The starting design is a 93-residue minibinder built around two helices, and the prediction cannot settle on where it sits against its target, the bacterial DNA protection during starvation protein. All structures and binding outcomes here are computed, and none has been measured in an experiment.

Target sequence: MHLTRIDLPEPKRATVTRILNGRLAELIDLKLQIKQAHWNVKGPNFISLHKLFDEFAGAVEEQIDETAERITALGGTAEGTLAAVASRTSLPAYSVTLTSGRGHIDALASAMAAVGKVTRLAIDETAGLGDADSADLLTGISRELDKQLWFLEAHLQSPE

Starting binder sequence: GPSPGSPEGRLRSALRRAIRRQVAFNLSRLRKAPDTYQASVARARAAARAQLAAGEDPDAVRARSSRSLAYIEKRFRRKVSYILQRLRKRLAR

Co-folded model of the target and the binder:
């Protein structure tokens, strides 16, 4: 682990960066699932969903960068390669046969909820290790995913 | 302009709805950003208070707190700048 003037002890920095690399892998997987939906959505709401999913992917890309940069600031190595993501993500595989807007909305809502749940656990873990800044970063990620989830679920909550 | 029921009218309506959703998403992020920033500052201050109560060196706690607040402000400025850029891009269309 690289030296830093950040005053969190190296054993704790090593554990925090391991936790953050897990969150990084799932954010990368989630971003790719959002892009899959963005490219492949069909139906009467195509242009609206196509553009909304693009906004979602952009916001998640921002979170990927912030997470990776926090890892390196702590003296760790951000591990965002395809192989690292594939070995670490717990997200279900995204169906490549989805076409309908409702189908994509439902799949992305499930993925965002799953990432959000583990992100909330990571808030507690990083705070318990004395890294309030990483816990705060993860709290911001959790709030963003809840916002995106709300926008998706609003499409499902219309009675007719 | 084109009639609302025509192919052109339906496309214009769909584009307006898409733009409204993009704008609503980013406005929601912008509206919450100050509250999120204040919550982050409050947590940093609570952490510093807990460190002092645990007997950590006051100069070290002060230096750590200063770095945390600078980091929080940098993330806030970056987030707001990003949101405003996307809003400008969407509204210019």
């Amino acid at each position: 682990m690289h030296l830093t003037r950040i005053d969190l002890p190296e054993p704790k920095r090593a554990t925090v960066t391991r936790i953050l690399n897990g969150r990084l892998a799932e954010l990368i997987d989630l971003k790719l699932q959002i892009k899959q939906a963005h490219w492949n959505v069909k139906g009467p709401n195509f242009i609206s969903l196509h553009k909304l999913f693009d906004e979602f992917a952009g916001a998640v890309e921002e979170q990927i960068d912030e997470t990776a940069e926090r890892i390196t600031a702590l003296g760790g190595t951000a591990e965002g390669t395809l192989a690292a993501v594939a070995s670490r993500t717990s997200l279900p595989a995204y169906s490549v046969t989805l076409t309908s807007g409702r189908g994509h909305i439902d799949a992305l809502a499930s993925a965002m909820a799953a990432v959000g749940k583990v992100t909330r656990l990571a808030i507690d873990e990083t705070a318990g290790l004395g890294d309030a800044d990483s816990a705060d970063l993860l709290t911001g990620i959790s709030r963003e995913l809840d916002k995106q989830l709300w926008f998706l679920e609003a499409h499902l909550q219309s009675p007719e | 302009g084109p009639s609302p029921g025509s192919p052109e009218g339906r496309l214009r309506s769909a584009l307006r709805r898409a733009i409204r959703r993009q704008v609503a998403f980013n406005l929601s992020r912008l509206r919450k950003a100050p509250d999120t920033y204040q919550a982050s500052v409050a947590r940093a201050r609570a952490a510093a208070r807990a460190q002092l109560a645990a007997g950590e060196d006051p100069d070290a706690v002060r230096a750590r707190s200063s770095r945390s607040l600078a980091y929080i402000e940098k993330r806030f400025r970056r987030k707001v700048s990003y949101i405003l850029q996307r809003l400008r891009k969407r509204l210019a269309r």

Each design in this ranked series is made from, and compared with, the best design so far, called the template. Mutations are always in the binder.

## Design 1: A47R

Is the target predicted to be bound less tightly after A47R?

Result: No, about equally tightly. In helix 1, the new Arg47 rests against target Ala132 and forms a salt bridge with target Asp133, a pairing that alanine cannot offer. That alone seems too little to improve a binder that starts without a settled position, and the template is unchanged.

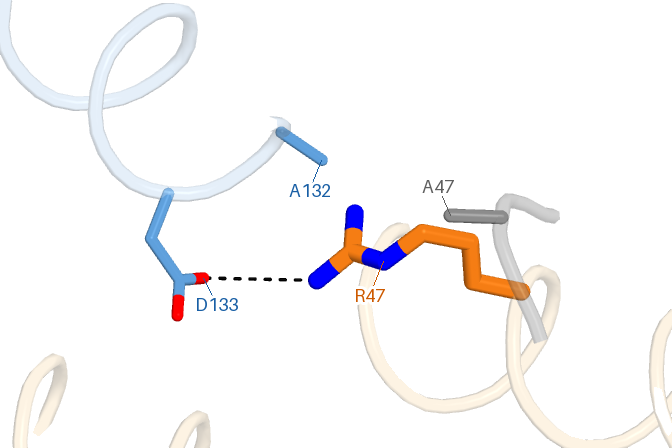
A47R beside target Ala132 and Asp133, with the old side chain in gray, the new one in orange and target residues in blue. Throughout, dashed lines are the polar contacts of just the one model drawn; the description keeps to bonds found in a majority of the models.

## Design 2: R75A

True or false: the R75A variant is predicted to outperform the template in binding the target.

Result: False, it is predicted to underperform. Neither version is placed reliably, so contacts cannot explain the loss. Alanine may deprive helix 2 of useful reach and positive charge. Arg75 stays.

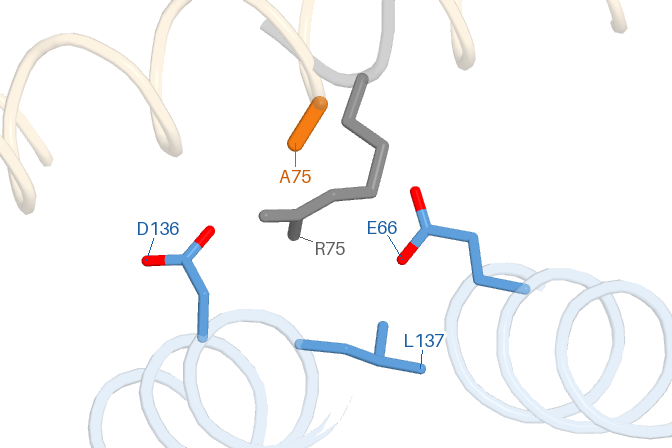
R75A with target Glu66, Asp136 and Leu137.

## Design 3: Q22Y

Is the Q22Y variant predicted to be an improvement on the template?

Result: No, a step backward. A flexible amide in helix 1 becomes a bulky aromatic ring, which may be harder to accommodate. This is conjecture, since the binder's position is uncertain with either residue. Gln22 is kept.

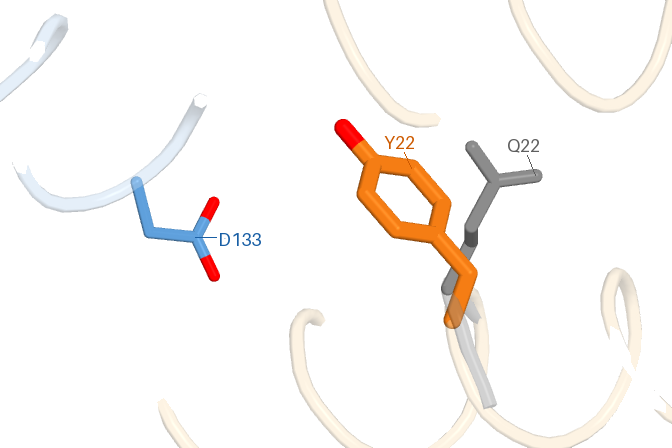
Q22Y with target Asp133, the old binder overlaid on the new pose.

## Design 4: R78Q

True or false: R78Q is expected to cost the binder some of its binding.

Result: True, predicted binding is lost. Glutamine keeps this helix 2 position polar but removes its charge, which suggests that the charge is useful. There is no dependable pose to confirm it, and the mutation is dropped.

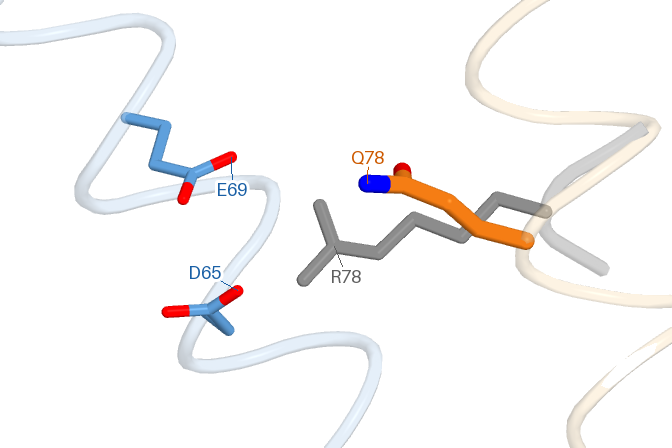
R78Q with target Asp65 and Glu69.

## Design 5: A18L

Is the target predicted to be bound less tightly after A18L?

Result: Yes, less tightly. Leucine adds hydrophobic bulk to helix 1, perhaps where only a small side chain fits, although the binder's placement remains too uncertain to show a clash. Ala18 stays.

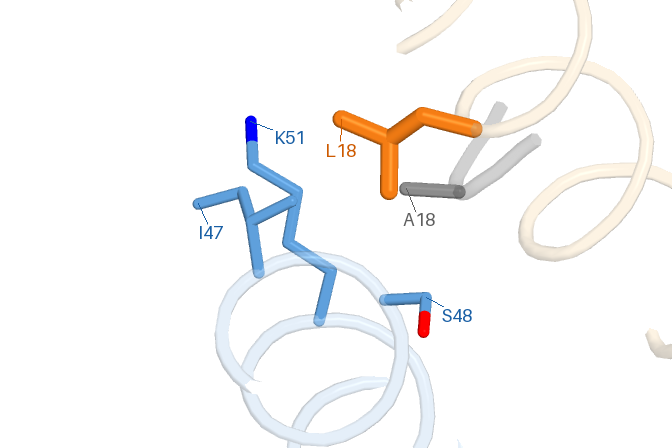
A18L with target Ile47, Ser48 and Lys51.

## Design 6: R29V

True or false: the R29V variant is modelled to bind better than the template.

Result: False, it is modelled to bind worse. Valine removes a charge from helix 1 and generally suits a helix less well than arginine. Either could matter, but there are no trustworthy contacts to judge by. The starting design remains the template.

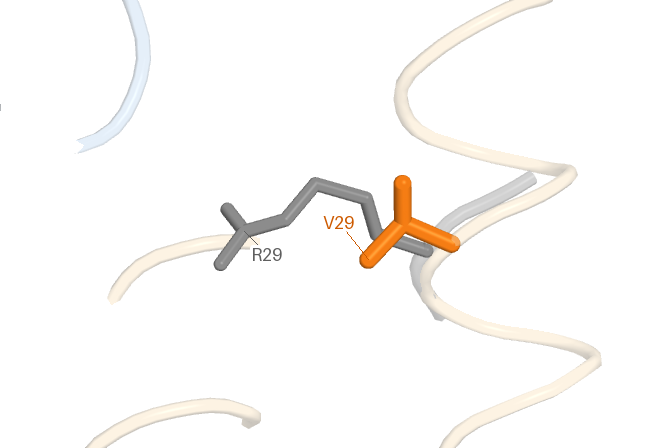
R29V, with the old binder overlaid on the new pose and no target residue near enough to draw.

## Design 7: R21M and A47R

Is the variant carrying both R21M and A47R predicted to improve on the template?

Result: Yes, by a wide margin. The binder now takes up a defined position. In helix 1, Met21 lies against target Leu52 and His155, while Arg47 touches target Ala132.

Since A47R alone makes little difference, adding R21M is what separates this design from that one, though methionine may still depend on having Arg47 present. Its flexible, nonpolar chain probably suits the surface around target Leu52 better than a charged arginine does. Both mutations enter the template.

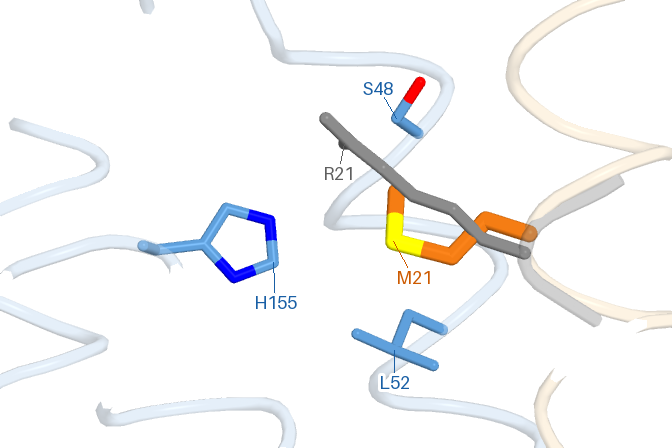
R21M with target Ser48, Leu52 and His155.

## Design 8: R17P and I72E

True or false: R17P and I72E together are expected to cost some binding.

Result: True, and the predicted loss is large. In the template, Arg17 in helix 1 has no consistent target partner, and Ile72 in helix 2 only grazes target Asp136. After the mutations, the binder no longer docks reliably. Proline may disrupt helix 1, and glutamate may be repelled by target Asp136, but their effects cannot be separated. Both are discarded.

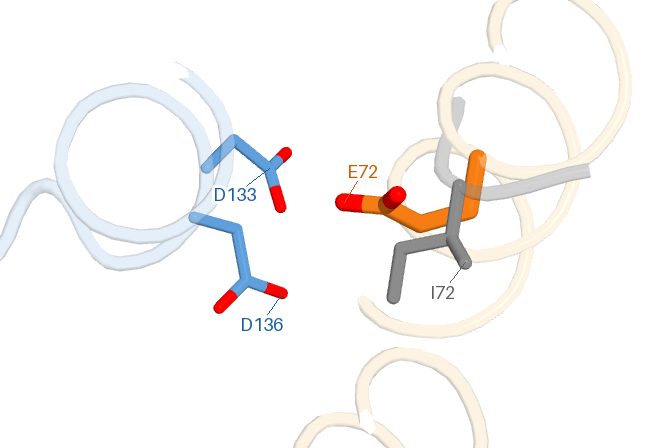
I72E with target Asp133 and Asp136.

## Design 9: K32D

Is the target predicted to be bound less tightly after K32D?

Result: No, more tightly. Lys32 in helix 1 makes no lasting contact, whereas Asp32 forms a salt bridge with target Lys147. Elsewhere, binder Arg43 no longer sits close to the similarly charged target Arg143. The gain plausibly comes from removing a positive charge near a positive patch, from the new bridge, or from both. K32D is carried forward.

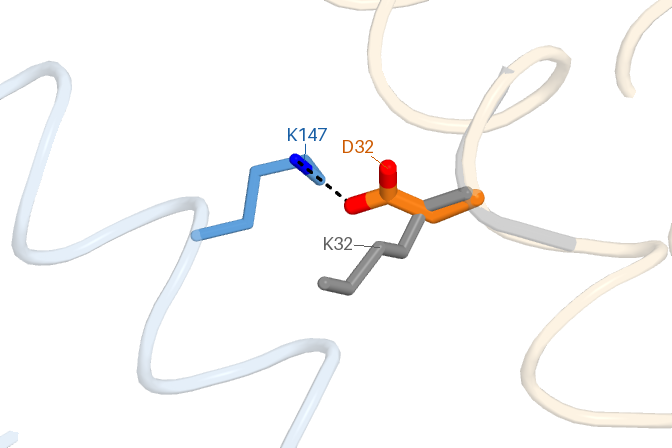
K32D with target Lys147.

## Design 10: S68R

True or false: the S68R variant is predicted to outperform the template.

Result: False, it is predicted to underperform. Ser68 in helix 2 makes a hydrogen bond to target Asp133. Arginine replaces this with a salt bridge and presses against target Ala132 and Asp133, but binder Tyr71 loses its contact with target Arg70. The longer side chain may disturb the neighbouring fit by more than its bridge repays. Ser68 stays.

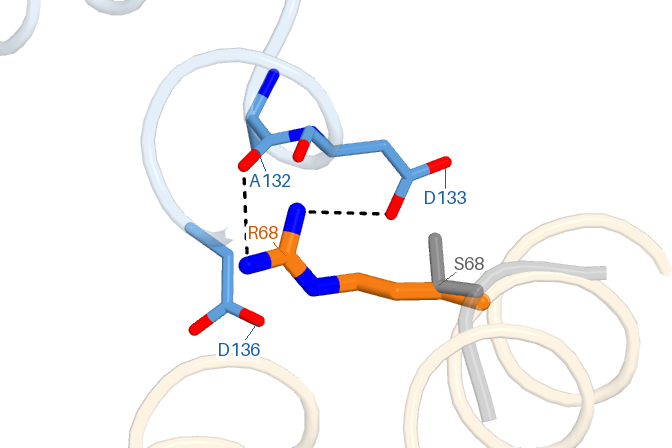
S68R with target Ala132, Asp133 and Asp136.

## Design 11: R47P and R64E

Does the prediction make the variant with R47P and R64E an improvement?

Result: No, a step backward. Proline gives up the contact of Arg47 with target Ala132 and may strain helix 1. In helix 2, the salt bridge from Arg64 to Asp7, in a target loop, becomes a meeting of two negative charges. Binder Tyr71 also leaves target Arg70, and binder Arg43 again approaches target Arg143. Neither mutation can be blamed alone, and neither is kept.

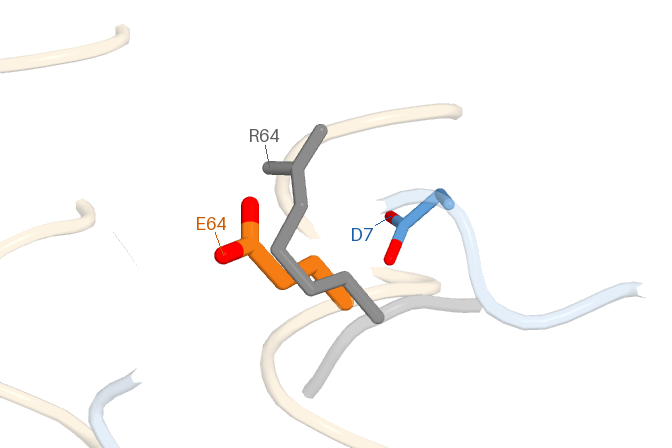
R64E with target Asp7.

## Design 12: D32Q

True or false: D32Q is expected to cost the binder some of its binding.

Result: False; predicted binding is retained. Gln32 gives up the salt bridge to target Lys147 and instead lies against that residue and target Arg143. Binder Arg75 also stops packing against target Asp136. Because a neutral residue serves about as well, the benefit of K32D may owe more to removing lysine than to forming the bridge. The template keeps Asp32.

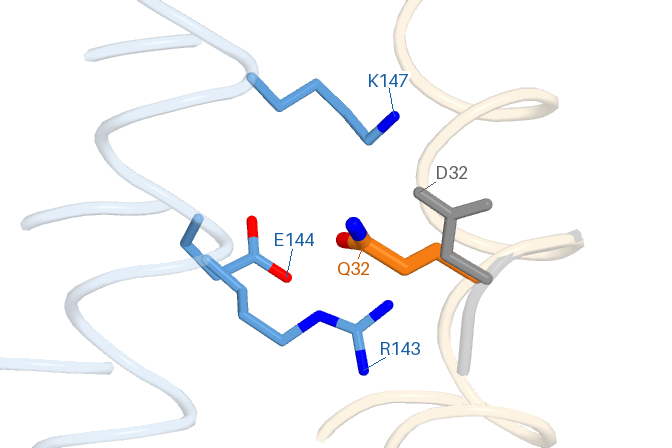
D32Q with target Arg143, Glu144 and Lys147.

## Design 13: K74N

Is the target predicted to be bound less tightly after K74N?

Result: No, about equally tightly. Lys74 in helix 2 only brushes target Glu69, and asparagine finds no regular partner, so there is apparently little to lose. Binder Arg43 comes near target Arg143 without an evident cost. The template is unchanged.

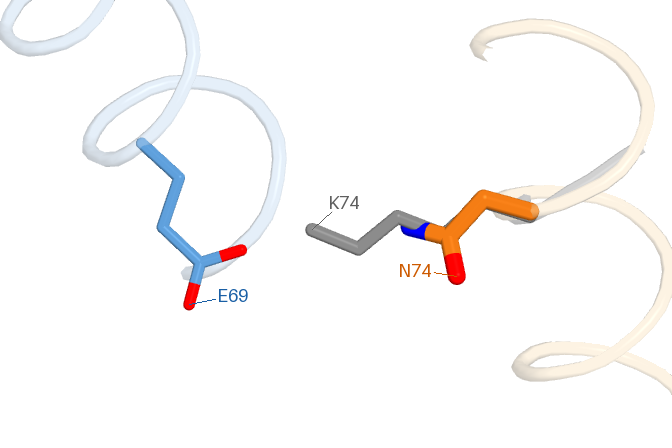
K74N with target Glu69.

## Design 14: Y82L

True or false: the Y82L variant is modelled to bind better than the template.

Result: False, the two roughly tie in the prediction. Tyr82 in helix 2 lies across target Gly58 and Glu62, and the smaller leucine keeps only the Glu62 contact. Meanwhile, binder Arg29 gains a salt bridge with target Glu62, and binder Arg86 gains hydrogen bonds to the backbone of target Glu55 and Gly58. These may offset the lost packing. Tyr82 stays.

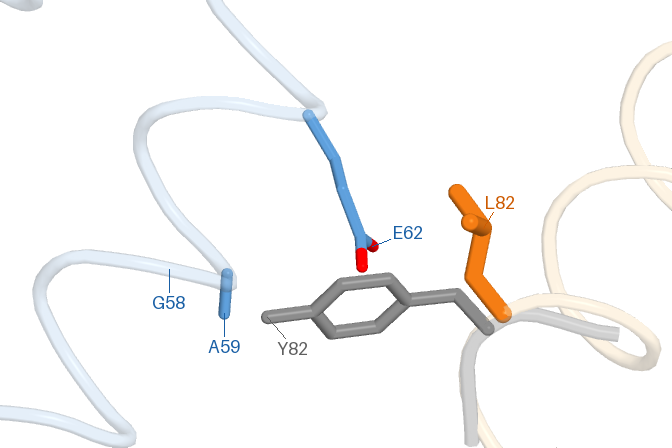
Y82L with target Gly58, Ala59 and Glu62.

## Design 15: A24R

Is the A24R variant predicted to be an improvement on the template?

Result: No, roughly equal. Both alanine and arginine only skim target Phe151, suggesting that this helix 1 position lies at the rim of the interface. Binder Arg90 picks up a salt bridge with target Asp54, to no clear advantage. The mutation is not adopted.

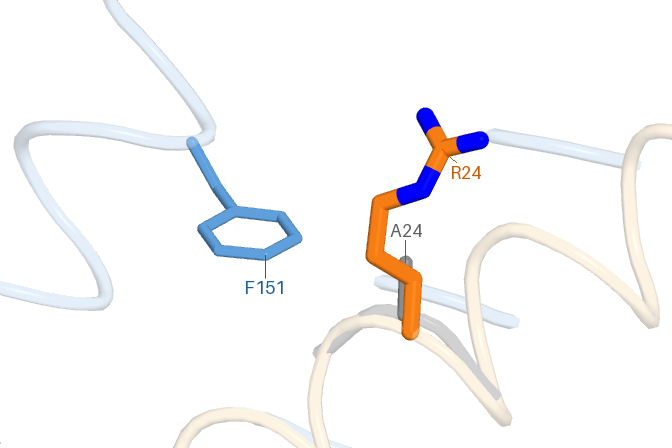
A24R with target Phe151.

## Design 16: R90V

True or false: R90V is expected to cost the binder some of its binding.

Result: False; it gains predicted binding. Arg90, near the end of helix 2, forms a salt bridge with target Glu55, which valine hardly reaches. Binder Arg43 also moves close to target Arg143, so the contacts do not explain the gain. Possibly the bridge is dispensable because binder Arg86 pairs with the same glutamate. R90V joins the template.

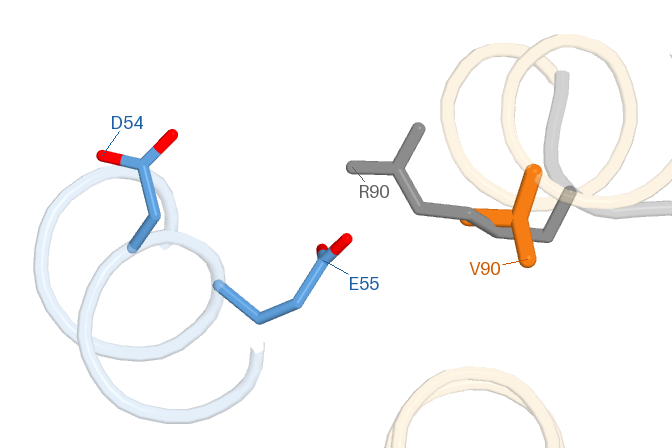
R90V with target Asp54 and Glu55.

## The best design and what the target favors

Design 16 is the best overall, carrying R21M, K32D, A47R and R90V. It is predicted to bind far better than the starting design, with a confidently modelled interface.

Final binder sequence: GPSPGSPEGRLRSALRRAIRMQVAFNLSRLRDAPDTYQASVARARARARAQLAAGEDPDAVRARSSRSLAYIEKRFRRKVSYILQRLRKVLAR

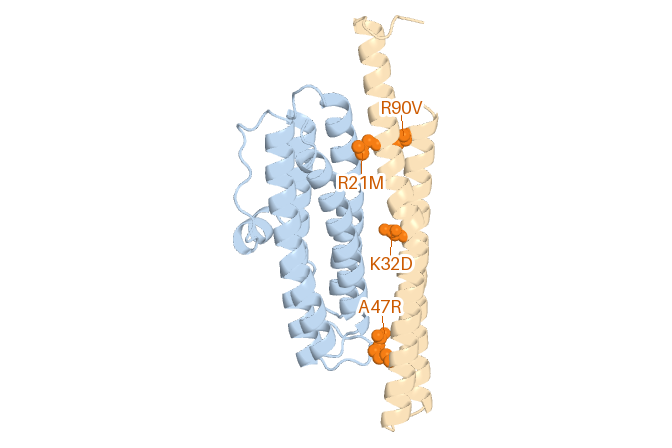
The whole final complex, with the target in pale blue, the binder in pale orange and the side chains changed by R21M, K32D, A47R and R90V as orange spheres.

On helix 1, the predictions favor nonpolar side chains over the target's hydrophobic patch. Binder Leu15 and a small Ala18 meet target Ile47, while Met21 and Phe25 cover target Leu52 and Phe151. The amides of binder Gln22 and Asn26 make hydrogen bonds to target Glu55. Position 32, facing target Lys147, does better with aspartate or neutral glutamine than with lysine.

On helix 2, they favor positive residues opposite the target's acidic groups. Binder Arg64 and Arg67 pair with target Asp7, Arg75 with target Asp136, Arg78 with target Asp65, Glu66 and Glu69, Lys79 with target Glu144, and Arg86 with target Glu55. A small hydrogen bond donor suits binder position 68, beside the packing of Tyr71. Binder positions 24, 74 and 82 tolerate the substitutions tried.

The predictions argue against added bulk at binder positions 18, 22 and 68, and against removing the arginines at 29, 75 and 78, although all but position 68 are tested only in a binder with no settled pose. Helix prolines and glutamate at 64 or 72 also look unfavorable, on evidence from paired mutations alone. A salt bridge is not enough reason to choose a residue: at positions 68 and 90, the predictions prefer a smaller, uncharged side chain to an arginine that forms one.